# Substitutions in a minibinder against an Eggerthellaceae ABM domain-containing protein

The target is an ABM domain-containing protein from Eggerthellaceae.

Target sequence: MIKVVANHVVLESRIDEFLEAGRQMIEASSNDVGNVHYTLNKNVQRGNEFAIIEMWESQEALAAHMESDHFKKYAPLMGSMLVEEPAIDVYEEV

Starting minibinder, the first baseline: EWKKRWRAFFELIDEFFEARKRGDYRRALRLLRRLARKYPKARSMFALLLSVMYPAKERSSDVAAEVAELRRELRRNR

Here is the predicted structure of the unmutated complex.
């Protein structure tokens, strides 16, 4: 089981646009083969920080997701609305 | 500035997947090393891609050594 936490520090003026792109990404990514969980989550303290929290059955499933058309469409768009580089951490369930 | 760097990130990711698809694993390895050096906050993602790219059955000790070295580099934040 592979878990991903991708934290995004979003430009304050672009939050609504970011969330709409995120909604579309979640809808498409939840249908990817091997996806168990794919949500967008707001930091409870810092209102412009949002984490995508993902769970995948395998490393191969996550790699295939990164090659998908929806990833290639929405990941660049979402990243363009950030203050800084997103922090992407990948975990393996123990 | 970040927007331009982010666009370049996906260009390199696309090149990586194309190299992997062609079986050009040395180029794919070089691309992962470049990605890890330019985008340090995503190093664990590149470590995952490295693990997926090389099946357990490797033909060459040179390739195996390069994979092992990059895996160690990706684990260290220097």
């Amino acid at each position: 089981m592979i878990k991903v936490v991708a934290n995004h520090v979003v430009l304050e003026s672009r939050i609504d646009e970011f969330l709409e792109a995120g909604r579309q990404m979640i809808e498409a990514s939840s249908n990817d083969v091997g996806n168990v969980h794919y949500t967008l989550n707001k930091n409870v303290q810092r209102g412009n920080e949002f984490a995508i929290i993902e769970m995948w059955e395998s490393q191969e499933a996550l790699a295939a997701h990164m090659e998908s058309d929806h990833f290639k469409k929405y990941a660049p768009l979402m990243g363009s609305m950030l203050v800084e580089e997103p922090a992407i951490d990948v975990y393996e369930e123990v | 500035e970040w927007k331009k760097r982010w666009r370049a990130f996906f260009e390199l990711i696309d090149e990586f997947f194309e190299a992997r698809k062609r079986g050009d694993y040395r180029r794919a390895l070089r691309l992962l090393r470049r990605l890890a050096r330019k985008y340090p906050k995503a190093r664990s993602m590149f470590a995952l891609l490295l693990s997926v790219m090389y099946p357990a059955k490797e033909r060459s000790s040179d390739v195996a050594a390069e994979v092992a070295e990059l895996r160690r580099e990706l684990r260290r934040n220097r």

All structures and binding outcomes are computational predictions, and none has been measured.

1. For Ser44Gln/Ser51Leu, both in binder helix 3, predicted affinity is down. Ser44 hydrogen-bonds to the backbone of target strand residues Ile88 and Val90. The longer glutamine keeps the Val90 bond and reaches target Asp89, but gives up Ile88. Either residue at position 51 only grazes target Gln59, so position 44 is the likelier cause. The baseline stands.

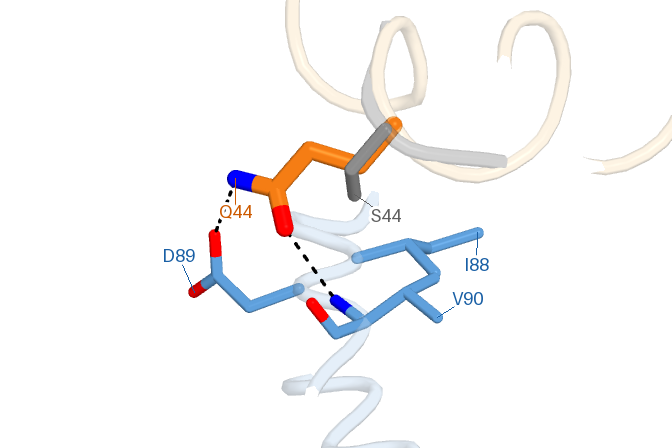
Ser44Gln beside target Ile88, Asp89 and Val90, with the old side chain gray, the new one orange and target residues blue. Throughout, dashed lines are the polar contacts of just the one model drawn; the text goes by what most predictions agree on, which may be fewer bonds.

2. Met45Val, in binder helix 3, is predicted to make little difference to binding. Valine rests against target Met66 and Ile88 just as methionine does, suggesting that a shorter nonpolar side chain can serve this greasy patch. The baseline keeps Met45.

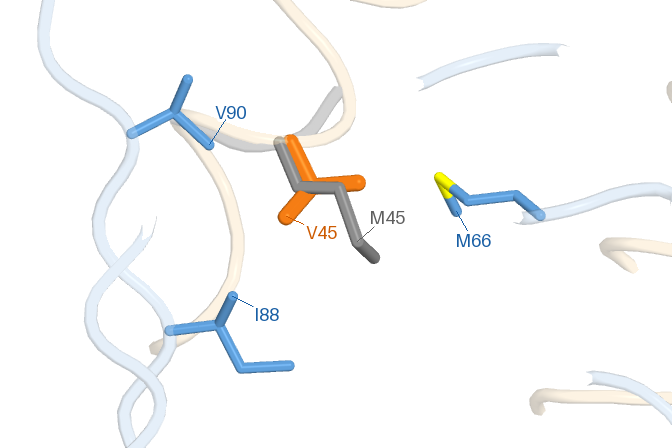
Met45Val with target Met66, Ile88 and Val90.

3. Once Lys41Thr is in the binder loop before helix 3, affinity is expected to be lower. Lys41 forms a salt bridge with target Glu84 and lies along Glu85 and Ala87. Threonine keeps the backbone pairing with target Ile88 and bonds to the Pro86 backbone, but loses those other contacts. It probably lacks the reach and positive charge that this acidic loop favors. Lys41 stays.

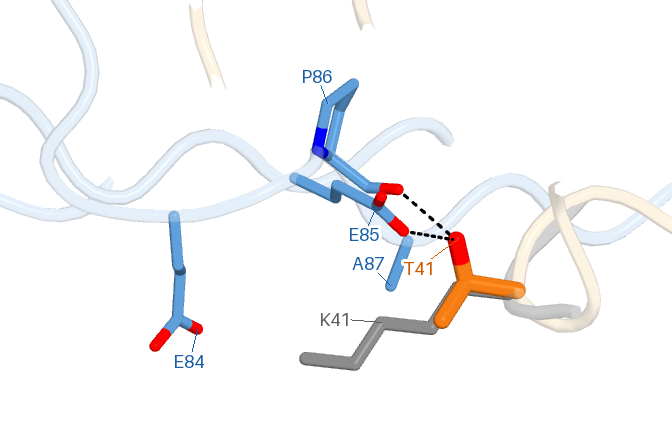
Lys41Thr beside target Glu84, Glu85, Pro86 and Ala87.

4. For Trp2Tyr/Phe10Val/Leu48Phe, predicted affinity falls. Trp2, near the binder's N-terminus, bonds to the target Gly79 backbone and covers Leu82 and Glu84 through Pro86, whereas tyrosine only skims Leu82 and Val83. In binder helix 1, Val10 loses target Phe71, while in helix 3, Phe48 adds target Val90. The losses may outweigh the gain, but no substitution is isolated. None is kept.

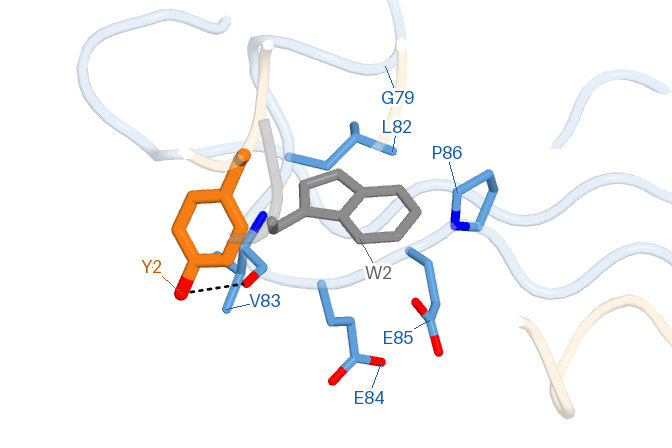
Trp2Tyr with target Gly79 and Leu82 through Pro86.

5. Lys3Pro, in the binder's N-terminal loop, is predicted to improve binding. The contacts do not explain this: lysine leans on target Ser80, proline hardly meets it, and binder Trp6 loses its hydrogen bond to the target Pro76 backbone. Proline restricts backbone motion and may steady the approach to helix 1. This candidate becomes the baseline.

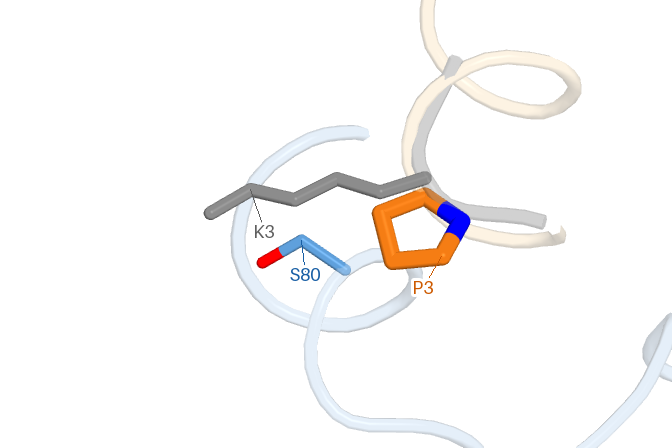
Lys3Pro next to target Ser80.

6. With Trp2Ala in the binder's N-terminal loop, affinity is expected to be lower. Alanine gives up the hydrogen bond to target Gly79 and the ring's broad cover of the adjoining loop. Binder Trp6 also gains target Glu85 while losing Pro76 and its bond to the Ala75 backbone. In this setting, little seems to replace the missing ring. The baseline stands.

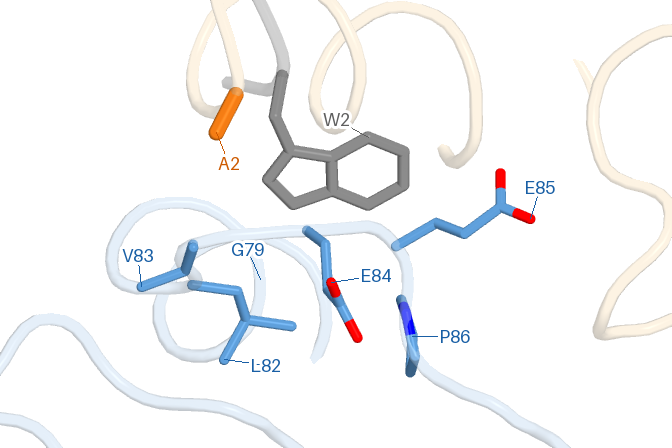
Trp2Ala with target Gly79 and Leu82 through Pro86.

7. For Ser44Phe, in binder helix 3, predicted affinity is sharply down. Phenylalanine still meets target Val90, but its side chain cannot hydrogen-bond to the Ile88 and Val90 backbone. Binder Ala42 also loses target Ile88. Together with the glutamine candidate, this suggests that the strand edge suits a small polar group. Ser44 stays.

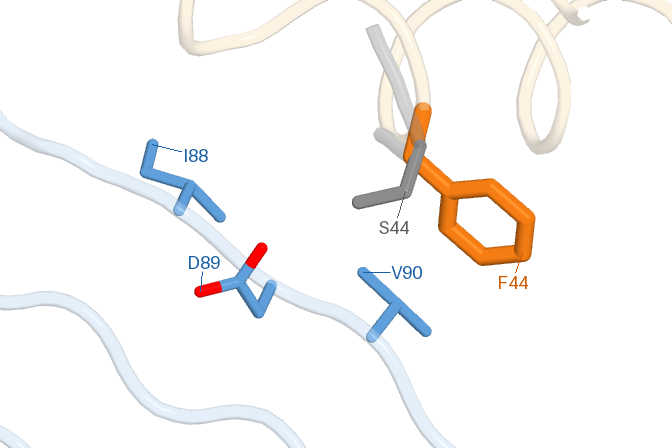
Ser44Phe against target Ile88, Asp89 and Val90.

8. Lys38Gln/Leu48Ile/Leu49Phe is predicted to leave binding much as it is. Position 38, in binder helix 2, remains marginal to target Glu85. In helix 3, Ile48 adds target Val90 to Gln59 and Leu62, and Phe49 adds target Ala63 to Met66. Binder Arg20 gains a salt bridge to target Glu67, but binder Trp6 and Ser44 lose bonds to the target Ala75 and Val90 backbone, respectively. Gains and losses may cancel, and the baseline stands.

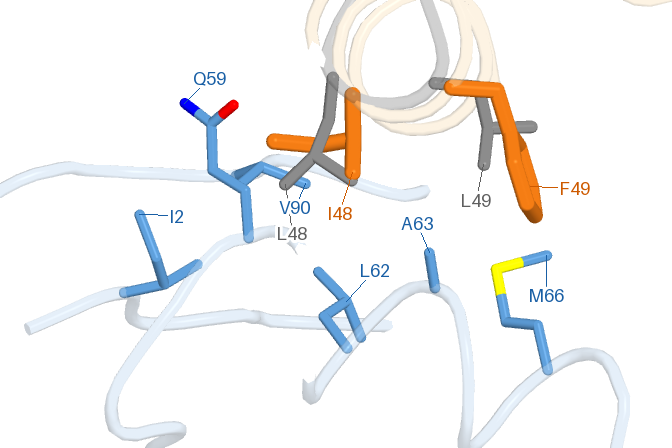
Leu48Ile/Leu49Phe among target Ile2, Gln59, Leu62, Ala63, Met66 and Val90.

9. Once Phe10Ile/Ala42Tyr/Met45Leu is in the sequence, affinity is expected to drop. On helix 1, Ile10 loses target Ala75, and on helix 3, Leu45 trades target Ile88 for Val90. Tyr42 adds a bond to the target Pro86 backbone, but its loop neighbor Lys41 loses the bridge to target Glu84 and the bond to Glu85. The bulky tyrosine may disturb this binder loop, although its effect is not isolated. None is kept.

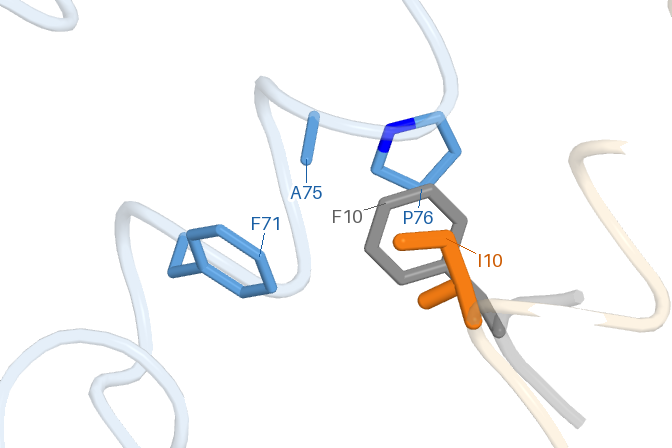
Phe10Ile with target Phe71, Ala75 and Pro76.

10. For Trp6Val/Lys38Tyr, predicted affinity is up. In binder helix 1, Val6 retains target Pro76 and Gly79 but gives up Pro86 and the bond to Ala75. Tyr38, like lysine, only brushes target Glu85. Binder Ile13, Phe17 and Lys41 gain target Met66, Ala63 and Pro86, respectively. A smaller residue 6 may let the helix settle better, though the pair shares the credit. Both enter the baseline.

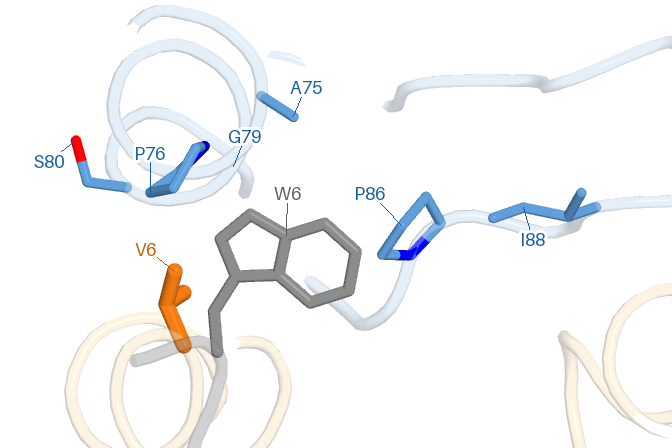
Trp6Val with target Ala75, Pro76, Gly79, Ser80, Pro86 and Ile88.

11. Arg5Tyr/Phe10Trp, both in binder helix 1, is predicted to impair binding. Arg5 is only loosely near target Glu85 in this baseline, and tyrosine finds no lasting partner. Trp10 meets the same target residues as phenylalanine: Phe71, Ala75 and Pro76. Despite small gains elsewhere, binder Ile13, Lys41 and Val52 lose target Met66, Pro86 and Ala63, respectively, perhaps because the larger ring shifts the fit. The baseline stands.

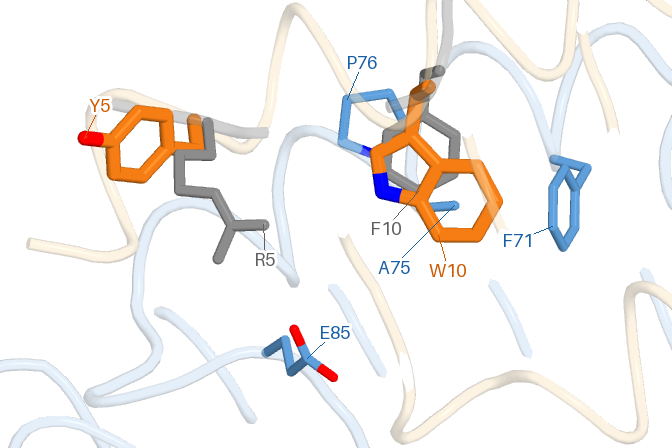
Arg5Tyr/Phe10Trp with target Phe71, Ala75, Pro76 and Glu85.

12. With Trp2Ala in the baseline that now carries Val6, affinity is expected to be about unchanged. The binder's N-terminus rearranges, and Ala2 pairs backbone to backbone with target Ser80. Binder Pro3 reaches target Val83, Arg5 bridges to Glu85, and Val6 moves from Pro76 to Glu84, while binder Phe10 and Ile13 lose target Phe71 and Met66. The new arrangement, absent in candidate 6, appears to compensate for the lost ring. The substitution is not adopted here.

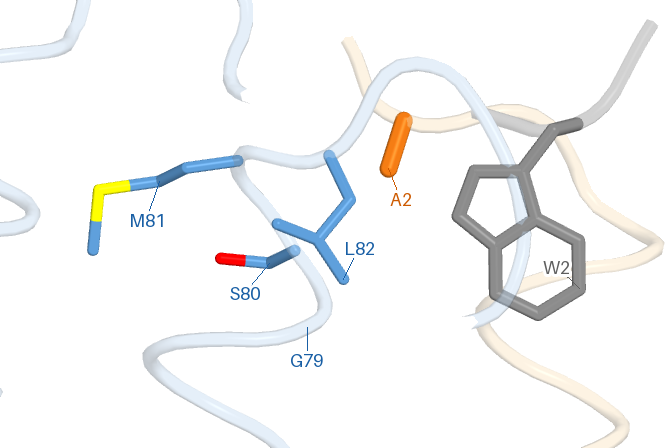
Trp2Ala with target Gly79, Ser80, Met81 and Leu82, the old binder overlaid on the new pose.

13. For Trp2Ala/Phe17Ala/Tyr38Arg, predicted affinity rises. Ala2 again pairs with the target Ser80 backbone, and binder Pro3, Arg5 and Val6 make the same new contacts. In helix 1, Ala17 largely withdraws from target Ala63, Met66 and Glu67, and in helix 2, Arg38 has no stable partner. This time binder Ile13 keeps target Met66. Since Trp2Ala alone is neutral, the gain seems to need one or both of the other substitutions. All three enter the baseline.

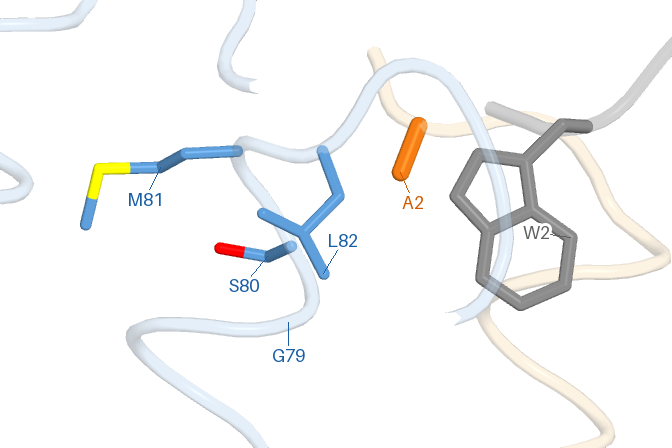
Trp2Ala beside target Gly79 through Leu82, with the old binder superimposed on the new pose.

14. Val6Trp/Glu69Ser is predicted to impair binding severely. Trp6 adds target Gly79 and Pro86 to valine's contacts with Glu84 and Glu85, but binder Ala2 and Pro3 lose target Ser80 and Val83. Position 69, in binder helix 4, has no consistent target contact with either residue. The large ring probably displaces the N-terminus, although an indirect effect of Ser69 is possible. The baseline stands.

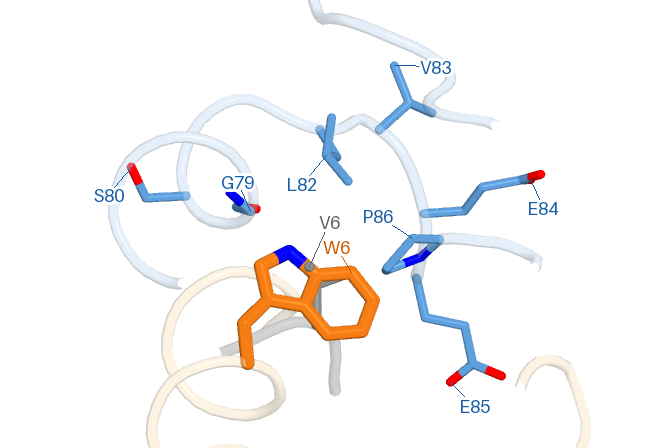
Val6Trp with target Gly79, Ser80 and Leu82 through Pro86.

15. Once Ala17Phe/Leu48Val/Tyr54Phe is in the sequence, affinity is expected to be similar. Phe17 regains target Met66 and Glu67, while binder Ile13 loses target Met66 and Phe71, and binder Phe10 loses target Leu82. On helix 3, Val48 exchanges target Ile2 and Leu62 for Val90. Binder loop position 54 stays out of the interface. Contacts appear to be redistributed without net benefit, and none of the substitutions is kept.

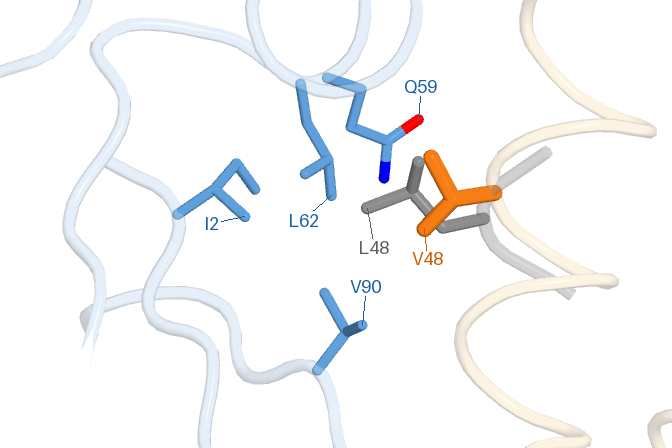
Leu48Val among target Ile2, Gln59, Leu62 and Val90.

16. For Ala17Phe/Lys21Arg/Met53His, predicted affinity is essentially flat. Phe17 again meets target Met66 and Glu67, with the same losses at binder Phe10 and Ile13, suggesting that these helix 1 positions compete for a close fit. Arg21 loses lysine's contact with target Glu67, and His53, in helix 3, only skirts target Ala63 and Glu67. The baseline stands.

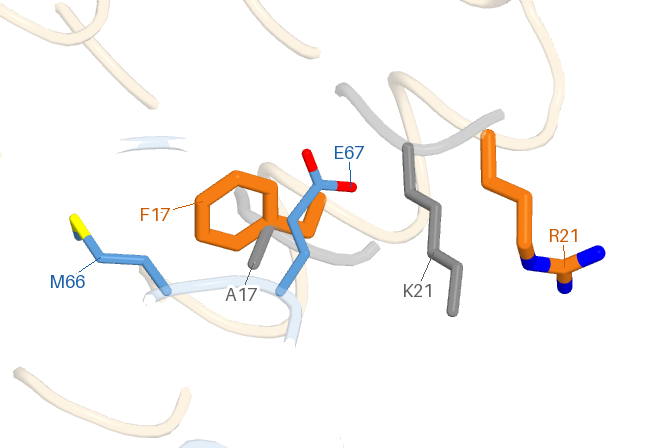
Ala17Phe/Lys21Arg beside target Met66 and Glu67.

17. Val6Trp/Phe10His, both in binder helix 1, is predicted to weaken binding greatly. As in candidate 14, Trp6 reaches target Gly79 and Pro86 while binder Ala2 and Pro3 lose their hold on target Ser80 and Val83, with Pro3 moving to Ser80. The smaller, more polar His10 keeps target Ala75 and Pro76 but loses Gly79, Leu82 and Pro86. Both changes may contribute, and neither is kept.

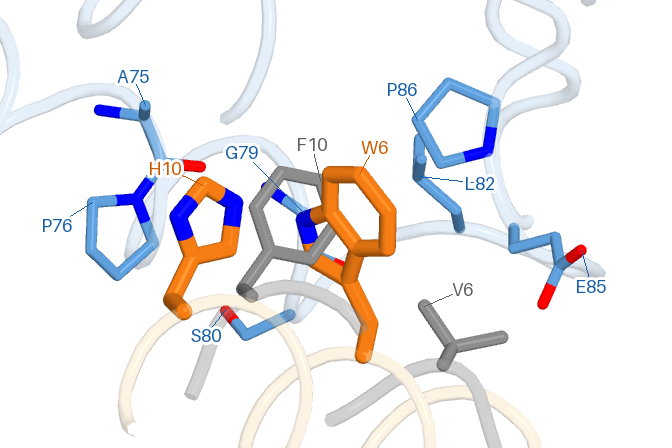
Val6Trp/Phe10His with target Ala75, Pro76, Gly79, Ser80, Leu82, Glu85 and Pro86.

The best design is candidate 13, which differs from the start by Trp2Ala/Lys3Pro/Trp6Val/Phe17Ala/Lys38Arg. It is predicted to bind far better than the starting minibinder, and its modelled interface is confident.

Final sequence: EAPKRVRAFFELIDEFAEARKRGDYRRALRLLRRLARRYPKARSMFALLLSVMYPAKERSSDVAAEVAELRRELRRNR

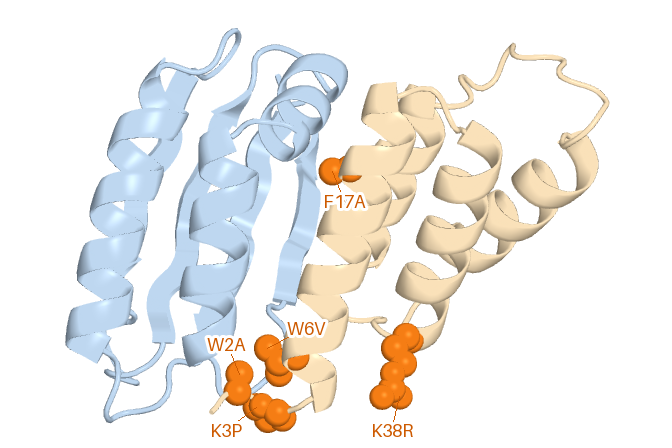
The final complex, with the target pale blue, the binder pale orange and side chains that differ from the start as orange spheres.

Against this target, the predictions favor a binder that engages the strand from Ile88 to Val90 and the acidic loop before it. Binder position 44 suits a small hydrogen-bonding side chain such as serine. Position 41 suits a long, positive lysine that reaches target Glu84 while its backbone pairs with Ile88. In the final model, binder Arg5 also bridges to target Glu85, Asp14 and Glu18 to target Lys72, and Arg20 to target Glu67, though these pairs are not tested in isolation.

The target's helical face favors nonpolar partners. Binder Phe10 covers the region around target Ala75 and Pro76, and every candidate replacing it is predicted to bind less well, always with other substitutions present. Binder Ile13, Met45, Leu48, Leu49 and Val52 cover the surface around target Gln59, Leu62, Ala63 and Met66, with some apparent latitude in size at 45, 48 and 49.

At the binder's N-terminus, the predictions favor Pro3 and a compact Val6, a setting in which Ala2 can pair with the target Ser80 backbone. They disfavor shrinking Trp2 while Trp6 remains, restoring Trp6 beside Ala2, replacing Lys41 with a short neutral residue, and placing a bulky ring at position 44 or possibly 42.